Designing a minibinder against a bacterial nuclear transport factor 2 family protein

A phenylalanine on one strand of the target offers a flat, oily surface to an approaching helix. Nearby strands carry smaller hydrophobic side chains mixed with charged ones. The target belongs to the nuclear transport factor 2 family, and a 93-residue minibinder lies against this site with two of its helices.

Target sequence: MTTKEIVDKYFECVNKGDWDGWLELFDDKVVMDEQMLGHIEGRKDLAKGIEGLRSNKDFHNYPQEIVIEGERAVVICHLTTPFHNNKIDIRVANFYKIKNGKIVYFANFHDTAPFKG

Starting binder: SQEELENVALQVVQTIVLAVHRNKHLFTEEEKDLLFDIVPALVKDPNALNEEAFDKVEAILKRLAPKSEEIKEFLEEAEEIREEFREVMRRMQ

In silico complex, binder last:
């Protein structure tokens, strides 16, 4: 899969709630700096980190701008999810590094204040 | 506040991404590499945003601004974000 195809599939899986398909996009030894989950090493620990999302049918993340440069991608996206007694609605920057058709590094960045209230 | 710094850093990331995306053919490979190194650094740590990071971004945009009105607009946006950054840093002292 090309970098663009992997990024498109990433959001397709998220928005369909296909977390098994989502996990298959990642290299076995992926490194992730997810702002809410923290630093994660390995697809196995990533799978543990997203277990709470499997029951959240209202977790959506919509790409607004996709930039592909070689094996790197940045996506500005719009994340919506219920969180405690509120609805989160924020802008997020996702960064991807691809190698051999798999995500080997992922990081995201957003305003954390809405998650702290 | 740290929240304000996070928002400013996100604005810098958005400006970089859109400038490169809409004007790919104007940037050298070295410029794209430098800009894409800044992006993940800010994602990992908003406190990596500093005057040197702005200097690097603005230098690239200033070189390209004569070639593209859109790049000139991104340069102006970056300059506005830099002023906001300085105000945020002042309030955090």
């Amino acid at each position: 899969m090309t970098t663009k195809e992997i990024v498109d599939k990433y959001f397709e899986c998220v928005n369909k709630g296909d977390w098994d398909g989502w996990l298959e996009l990642f290299d076995d030894k992926v490194v992730m700096d997810e702002q809410m989950l923290g630093h994660i090493e390995g697809r196995k620990d990533l799978a543990k980190g997203i277990e709470g999302l499997r029951s959240n049918k209202d977790f959506h993340n919509y790409p607004q701008e996709i930039v592909i440069e070689g094996e790197r991608a940045v996506v500005i996206c719009h994340l919506t999810t219920p969180f405690h007694n509120n609805k989160i609605d924020i802008r997020v920057a996702n960064f991807y590094k691809i190698k051999n058709g798999k995500i080997v590094y992922f990081a995201n960045f957003h305003d954390t204040a809405p998650f702290k209230g | 506040s740290q929240e304000e710094l996070e928002n400013v850093a996100l604005q810098v990331v958005q400006t970089i991404v859109l400038a490169v995306h809409r004007n790919k053919h104007l940037f050298t490979e070295e410029e794209k590499d430098l800009l894409f190194d800044i992006v993940p650094a800010l994602v990992k740590d908003p406190n990596a945003l500093n005057e040197e990071a702005f200097d690097k971004v603005e230098a690239i945009l200033k070189r390209l601004a004569p070639k593209s009105e859109e790049i000139k607009e991104f340069l102006e946006e970056a300059e506005e974000i830099r002023e906001e950054f300085r105000e945020v840093m002042r309030r955090m002292q």

All structures and outcomes here come from a predictive model, so real binding may differ. Each mutant is a set of binder edits made on the best design so far, the incumbent, and compared with it.

What does E6G/V13A do? In helix 1, E6 rests on target F109 and hydrogen-bonds to target T112, while V13 grazes target A93.

Result: The mutant ranks lower, and the model cannot place it reliably. Glycine gives up the side-chain hydrogen bonds and may loosen the helix.

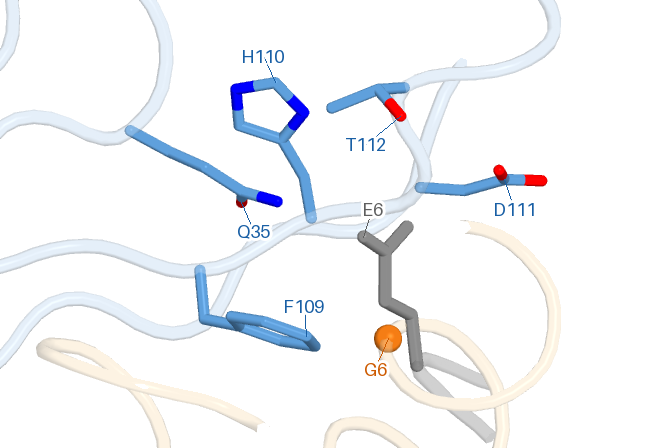
E6G near target F109 and T112, with the old side chain gray, the new orange and target residues blue. Each close-up shows one of several predicted models, with close polar atoms joined by dashes; only those that persist from model to model count as bonds in the text.

How does V13R/L42F fare? V13 only brushes target A93, as L42 in helix 2 does target F109.

Result: It scores far below the incumbent, with no dependable placement. These positions may lack room for larger side chains.

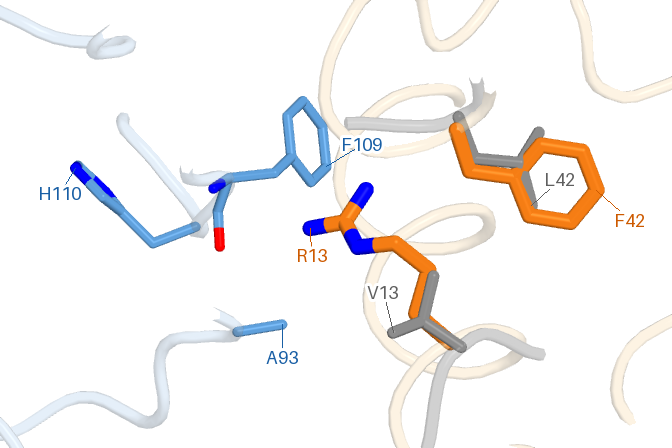
V13R/L42F with target A93, F109 and H110.

What follows from L10Y/V13A/L18F? Along helix 1, L10 leans on target R91 and F109, V13 skims target A93, and L18 meets target E65.

Result: The prediction puts it far behind and leaves its position uncertain. The added rings could disturb the helix's fit.

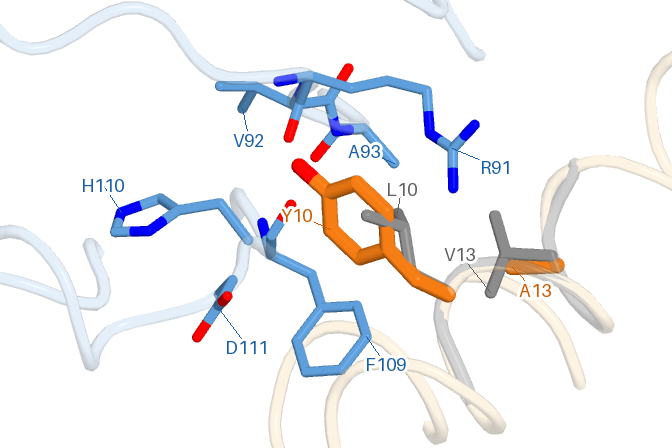
L10Y and V13A, laid onto the earlier pose, near target R91, A93 and F109.

How does A9V/H21F compare? A9 touches target F109. H21, late in helix 1, contacts target V67 and hydrogen-bonds to the backbone of target I66.

Result: By the model, binding is much less likely, and no clear arrangement emerges. Phenylalanine cannot make histidine's hydrogen bond, which may contribute.

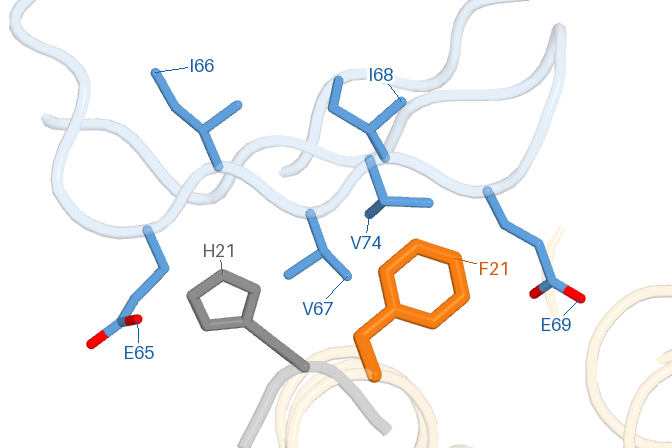
H21F beside target E65, I66 and V67.

What happens with Q14L/E29K/F36V? Q14 touches target I76 and hydrogen-bonds to target R91. In helix 2, E29 sits near the like-charged target E69, and F36 covers target E69, R72 and V74.

Result: The set is predicted to be very damaging, and the docking is unresolved. Losing the broad ring may outweigh any relief of repulsion.

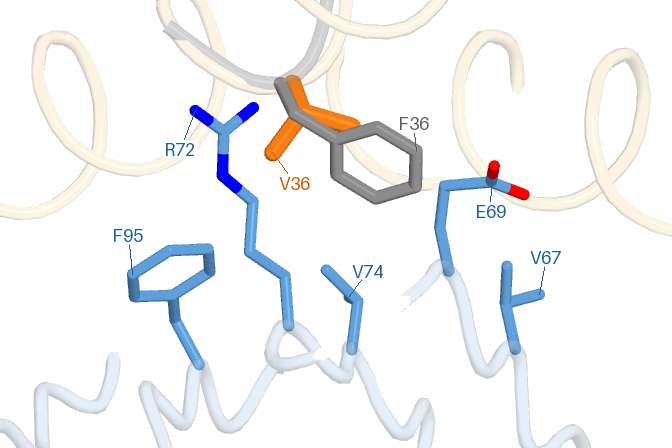
F36V, laid onto the earlier pose, with target E69, R72 and V74.

Where does H21F/P46H land? H21 bonds to the backbone of target I66, and the loop residue P46 rests on target F109.

Result: It comes out behind in the prediction, without a trustworthy pose. The missing polar group at position 21 is again a suspect.

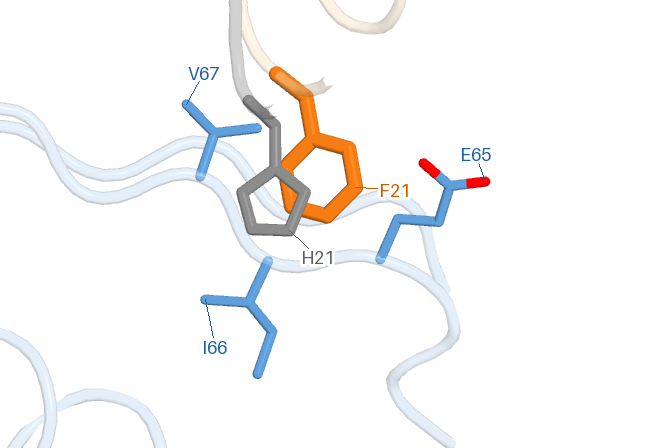
H21F with target E65, I66 and V67.

And H21F/K44A? H21 lies against target I66 and V67, while K44 in helix 2 forms a salt bridge with target D33.

Result: This mutant ranks far lower and cannot be positioned with confidence. Both edits remove a polar link, so the losses may add up.

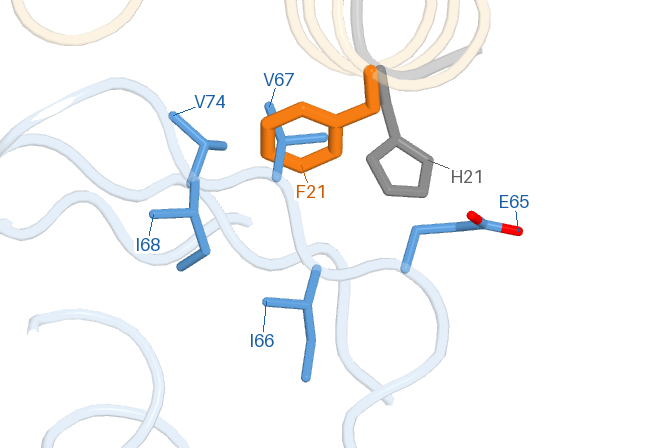
H21F, laid onto the earlier pose, near target I66 and V67.

What comes of Q14A/R22Q? Q14 hydrogen-bonds to target R91, and R22 in helix 1 pairs with target E65.

Result: It scores well below the incumbent, its placement uncertain. Shortening one side chain and neutralizing the other probably weakens helix 1's hold.

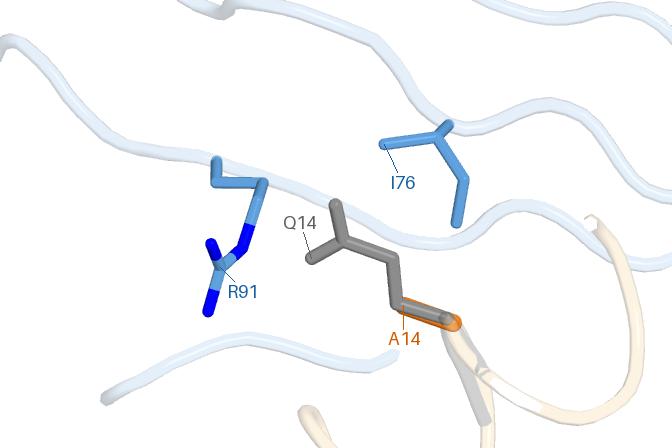
Q14A, laid onto the earlier pose, with target I76 and R91.

What does V20M/H21Y change? V20 makes no lasting target contact, and H21 meets target I66 and V67.

Result: The pair is predicted to be advantageous and becomes the incumbent. M20 reaches target V67, and Y21 lies against target E65 and I66. Binder D37 gains a salt bridge to target R72, while binder R22 loses its own to target E65. Larger side chains plausibly cover this strand better, with tyrosine still offering a polar group.

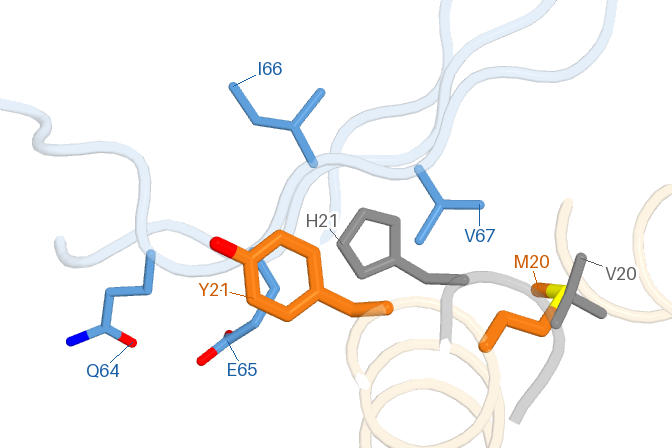
V20M/H21Y against target E65, I66 and V67.

What is the effect of N7S/A9V? In helix 1, N7 just reaches target D111, and A9 touches target F109.

Result: It ranks far higher, and both edits are kept. S7 makes a backbone-involving hydrogen bond with target D111, V9 stays on target F109, and binder E6 settles against target T112. A small polar residue beside the loop and more hydrocarbon on the ring may seat the helix better. A9V's earlier loss alongside H21F therefore need not reflect on valine.

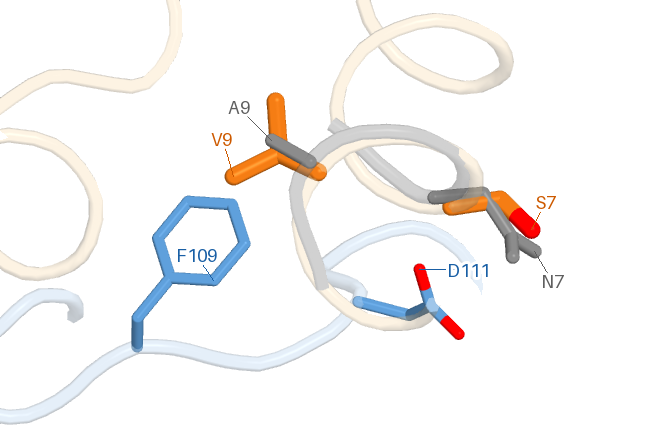
N7S/A9V with target F109 and D111.

How does E6Y/V9M/V17M perform? E6 hydrogen-bonds to target T112, V9 contacts target F109, and V17 in helix 1 sits on target V74 and I76.

Result: The model finds binding less likely. Y6 touches target F109, H110 and D111 but loses the hydrogen bonds. M9 stays on target F109, and M17 trades target I76 for V67. Binder D111-loop contact through S7 also disappears, suggesting that added bulk does not replace well-placed polar bonds.

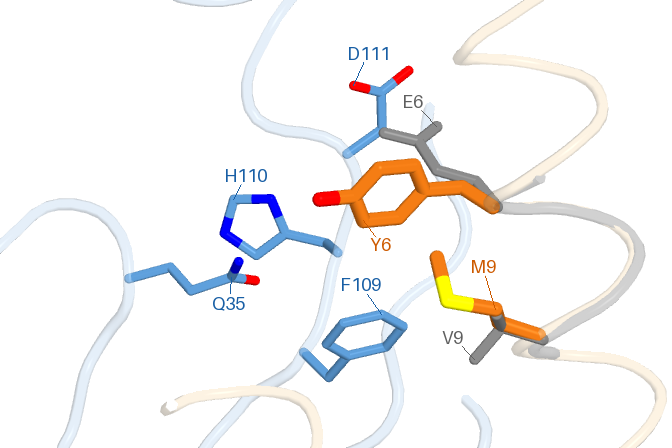
E6Y and V9M near target F109, H110 and D111, with the old binder laid onto the new pose.

What about F36L/L42P? F36 now spans target V67 to E69 and R72 to V74, while L42 grazes target F109.

Result: The mutant falls far behind in the prediction. L36 keeps only target E69, R72 and V74, and P42 remains peripheral. Reduced coverage could be responsible, as could proline distorting helix 2.

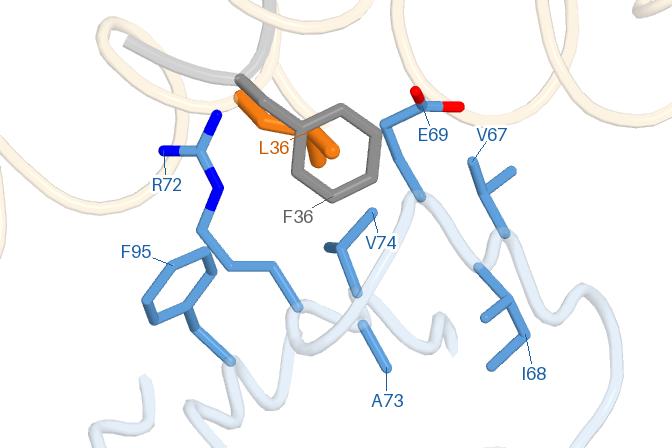
F36L among target V67, E69, R72 and V74.

How does Q14V/F36Y/P40I turn out? Q14 touches target I76, F36 lies across target V67, R72 and V74, and P40 in helix 2 meets target F95.

Result: It is predicted to be severely damaging, with no reliable pose. A hydroxyl may fit poorly at position 36, though the other edits could equally be responsible.

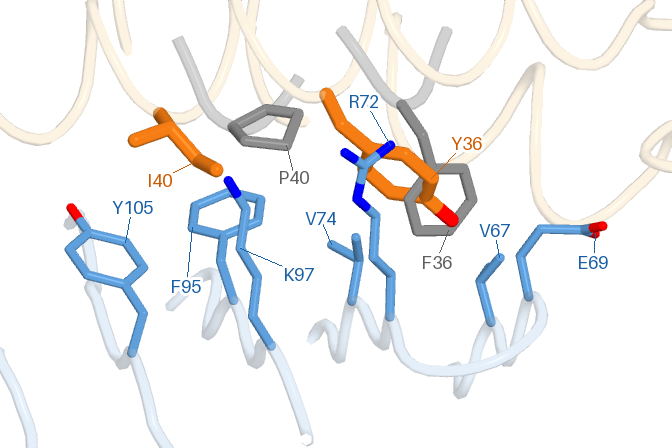
F36Y and P40I near target R72, V74 and F95.

What does E3D/V17I/P40E bring? E3 touches target A113 and pairs with target K116, V17 contacts target V74 and I76, and P40 rests on target F95.

Result: It scores above the incumbent and replaces it. D3 keeps the salt bridge, and I17 keeps valine's partners. E40 still touches target F95 and adds salt bridges to target R72 and K97. That charge matching is a plausible reason, although no edit is tested alone.

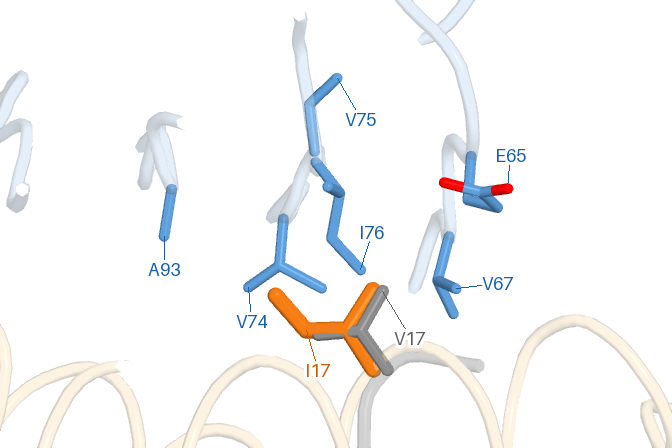
V17I with target V67, V74 and I76.

Does K44R/P46K matter? K44 now lies on target Y105 near the like-charged target K97, and P46 touches target F109.

Result: The pair is predicted to be tolerated, ranking about level, and the incumbent stays. R44 pairs with target D33 and hydrogen-bonds to target Y105, while K46 retains the ring contact. Loss of the bond between binder S7 and target D111 may offset the gains.

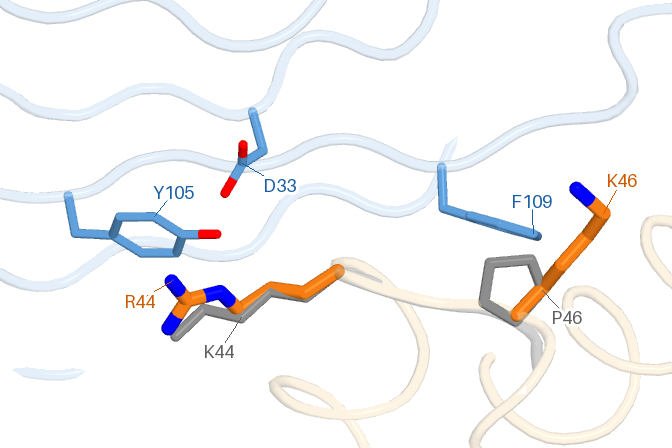
K44R/P46K with target D33, Y105 and F109.

Where does Y21F/L42R rank? Y21 lies on target E65 and V67, and L42 brushes target F109.

Result: It ranks much lower. F21 touches target E65, I66 and V67, R42 hardly engages the target, and binder S7 loses its bond to target D111. These contacts do little to explain so large a drop.

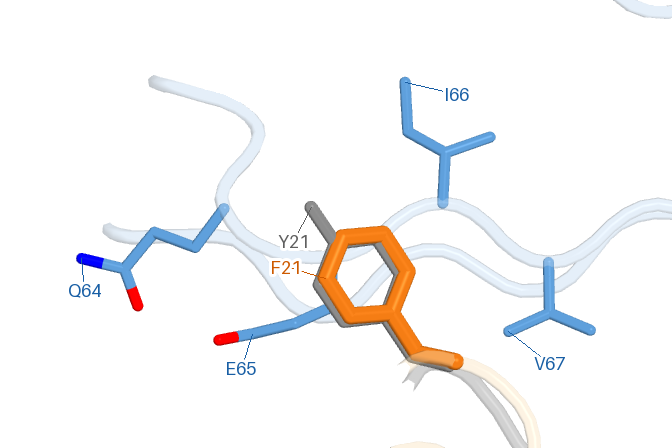
Y21F beside target E65, I66 and V67.

What does L18M/V39L do? L18 contacts target E65 and I76, and V39 in helix 2 sits on target V74.

Result: The model considers it less likely to bind. Both new residues keep the same partners, but binder E6 loses its hold on target T112. The altered shapes may shift the binder slightly.

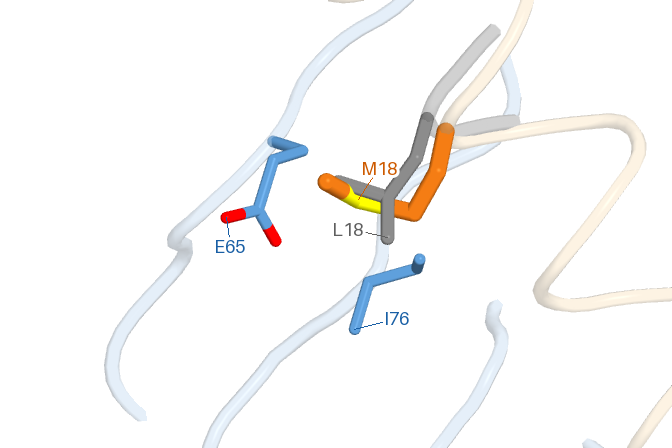
L18M with target E65 and I76.

How does D37E/P46M compare? D37 in helix 2 forms a salt bridge with target R72, and P46 rests on target F109.

Result: The prediction is essentially unchanged, so neither edit is kept. E37 only skims target R72, and M46 stays on target F109. The bridge may be dispensable because other binder acids lie near that arginine.

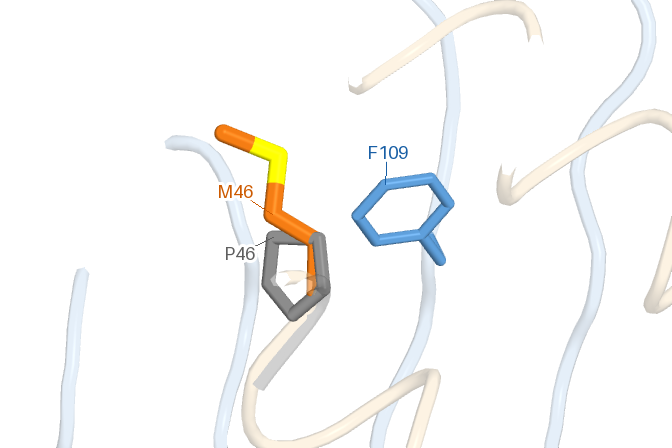
P46M against target F109.

The best design carries E3D/N7S/A9V/V17I/V20M/H21Y/P40E. It ranks far above the start, and its interface is confidently predicted.

Final binder: SQDELESVVLQVVQTIILAMYRNKHLFTEEEKDLLFDIVEALVKDPNALNEEAFDKVEAILKRLAPKSEEIKEFLEEAEEIREEFREVMRRMQ

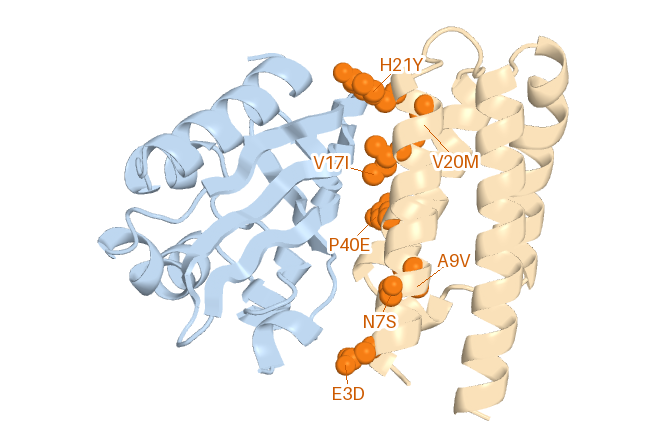
The final complex, with the target pale blue, the binder pale orange and side chains differing from the start as orange spheres.

The predictions favor a hydrophobic center with matched polar edges. Target F109 takes aliphatic side chains from binder V9, L10 and V43. The patch formed by target V67, V74 and I76 suits binder I17, M20 and V39, together with the rings of Y21 and F36. At the edges, the model favors binder E6 and S7 bonding to target T112 and D111, an acid at binder position 3 facing target K116, and binder E40 between target R72 and K97. Binder positions 37, 44 and 46 appear more flexible.

The predictions argue against phenylalanine at binder position 21 and against replacing binder E6, V13, Q14, F36 or L42, since every mutant making such a change ranks lower. Each of those mutants carries other edits too, so these cautions remain inferences.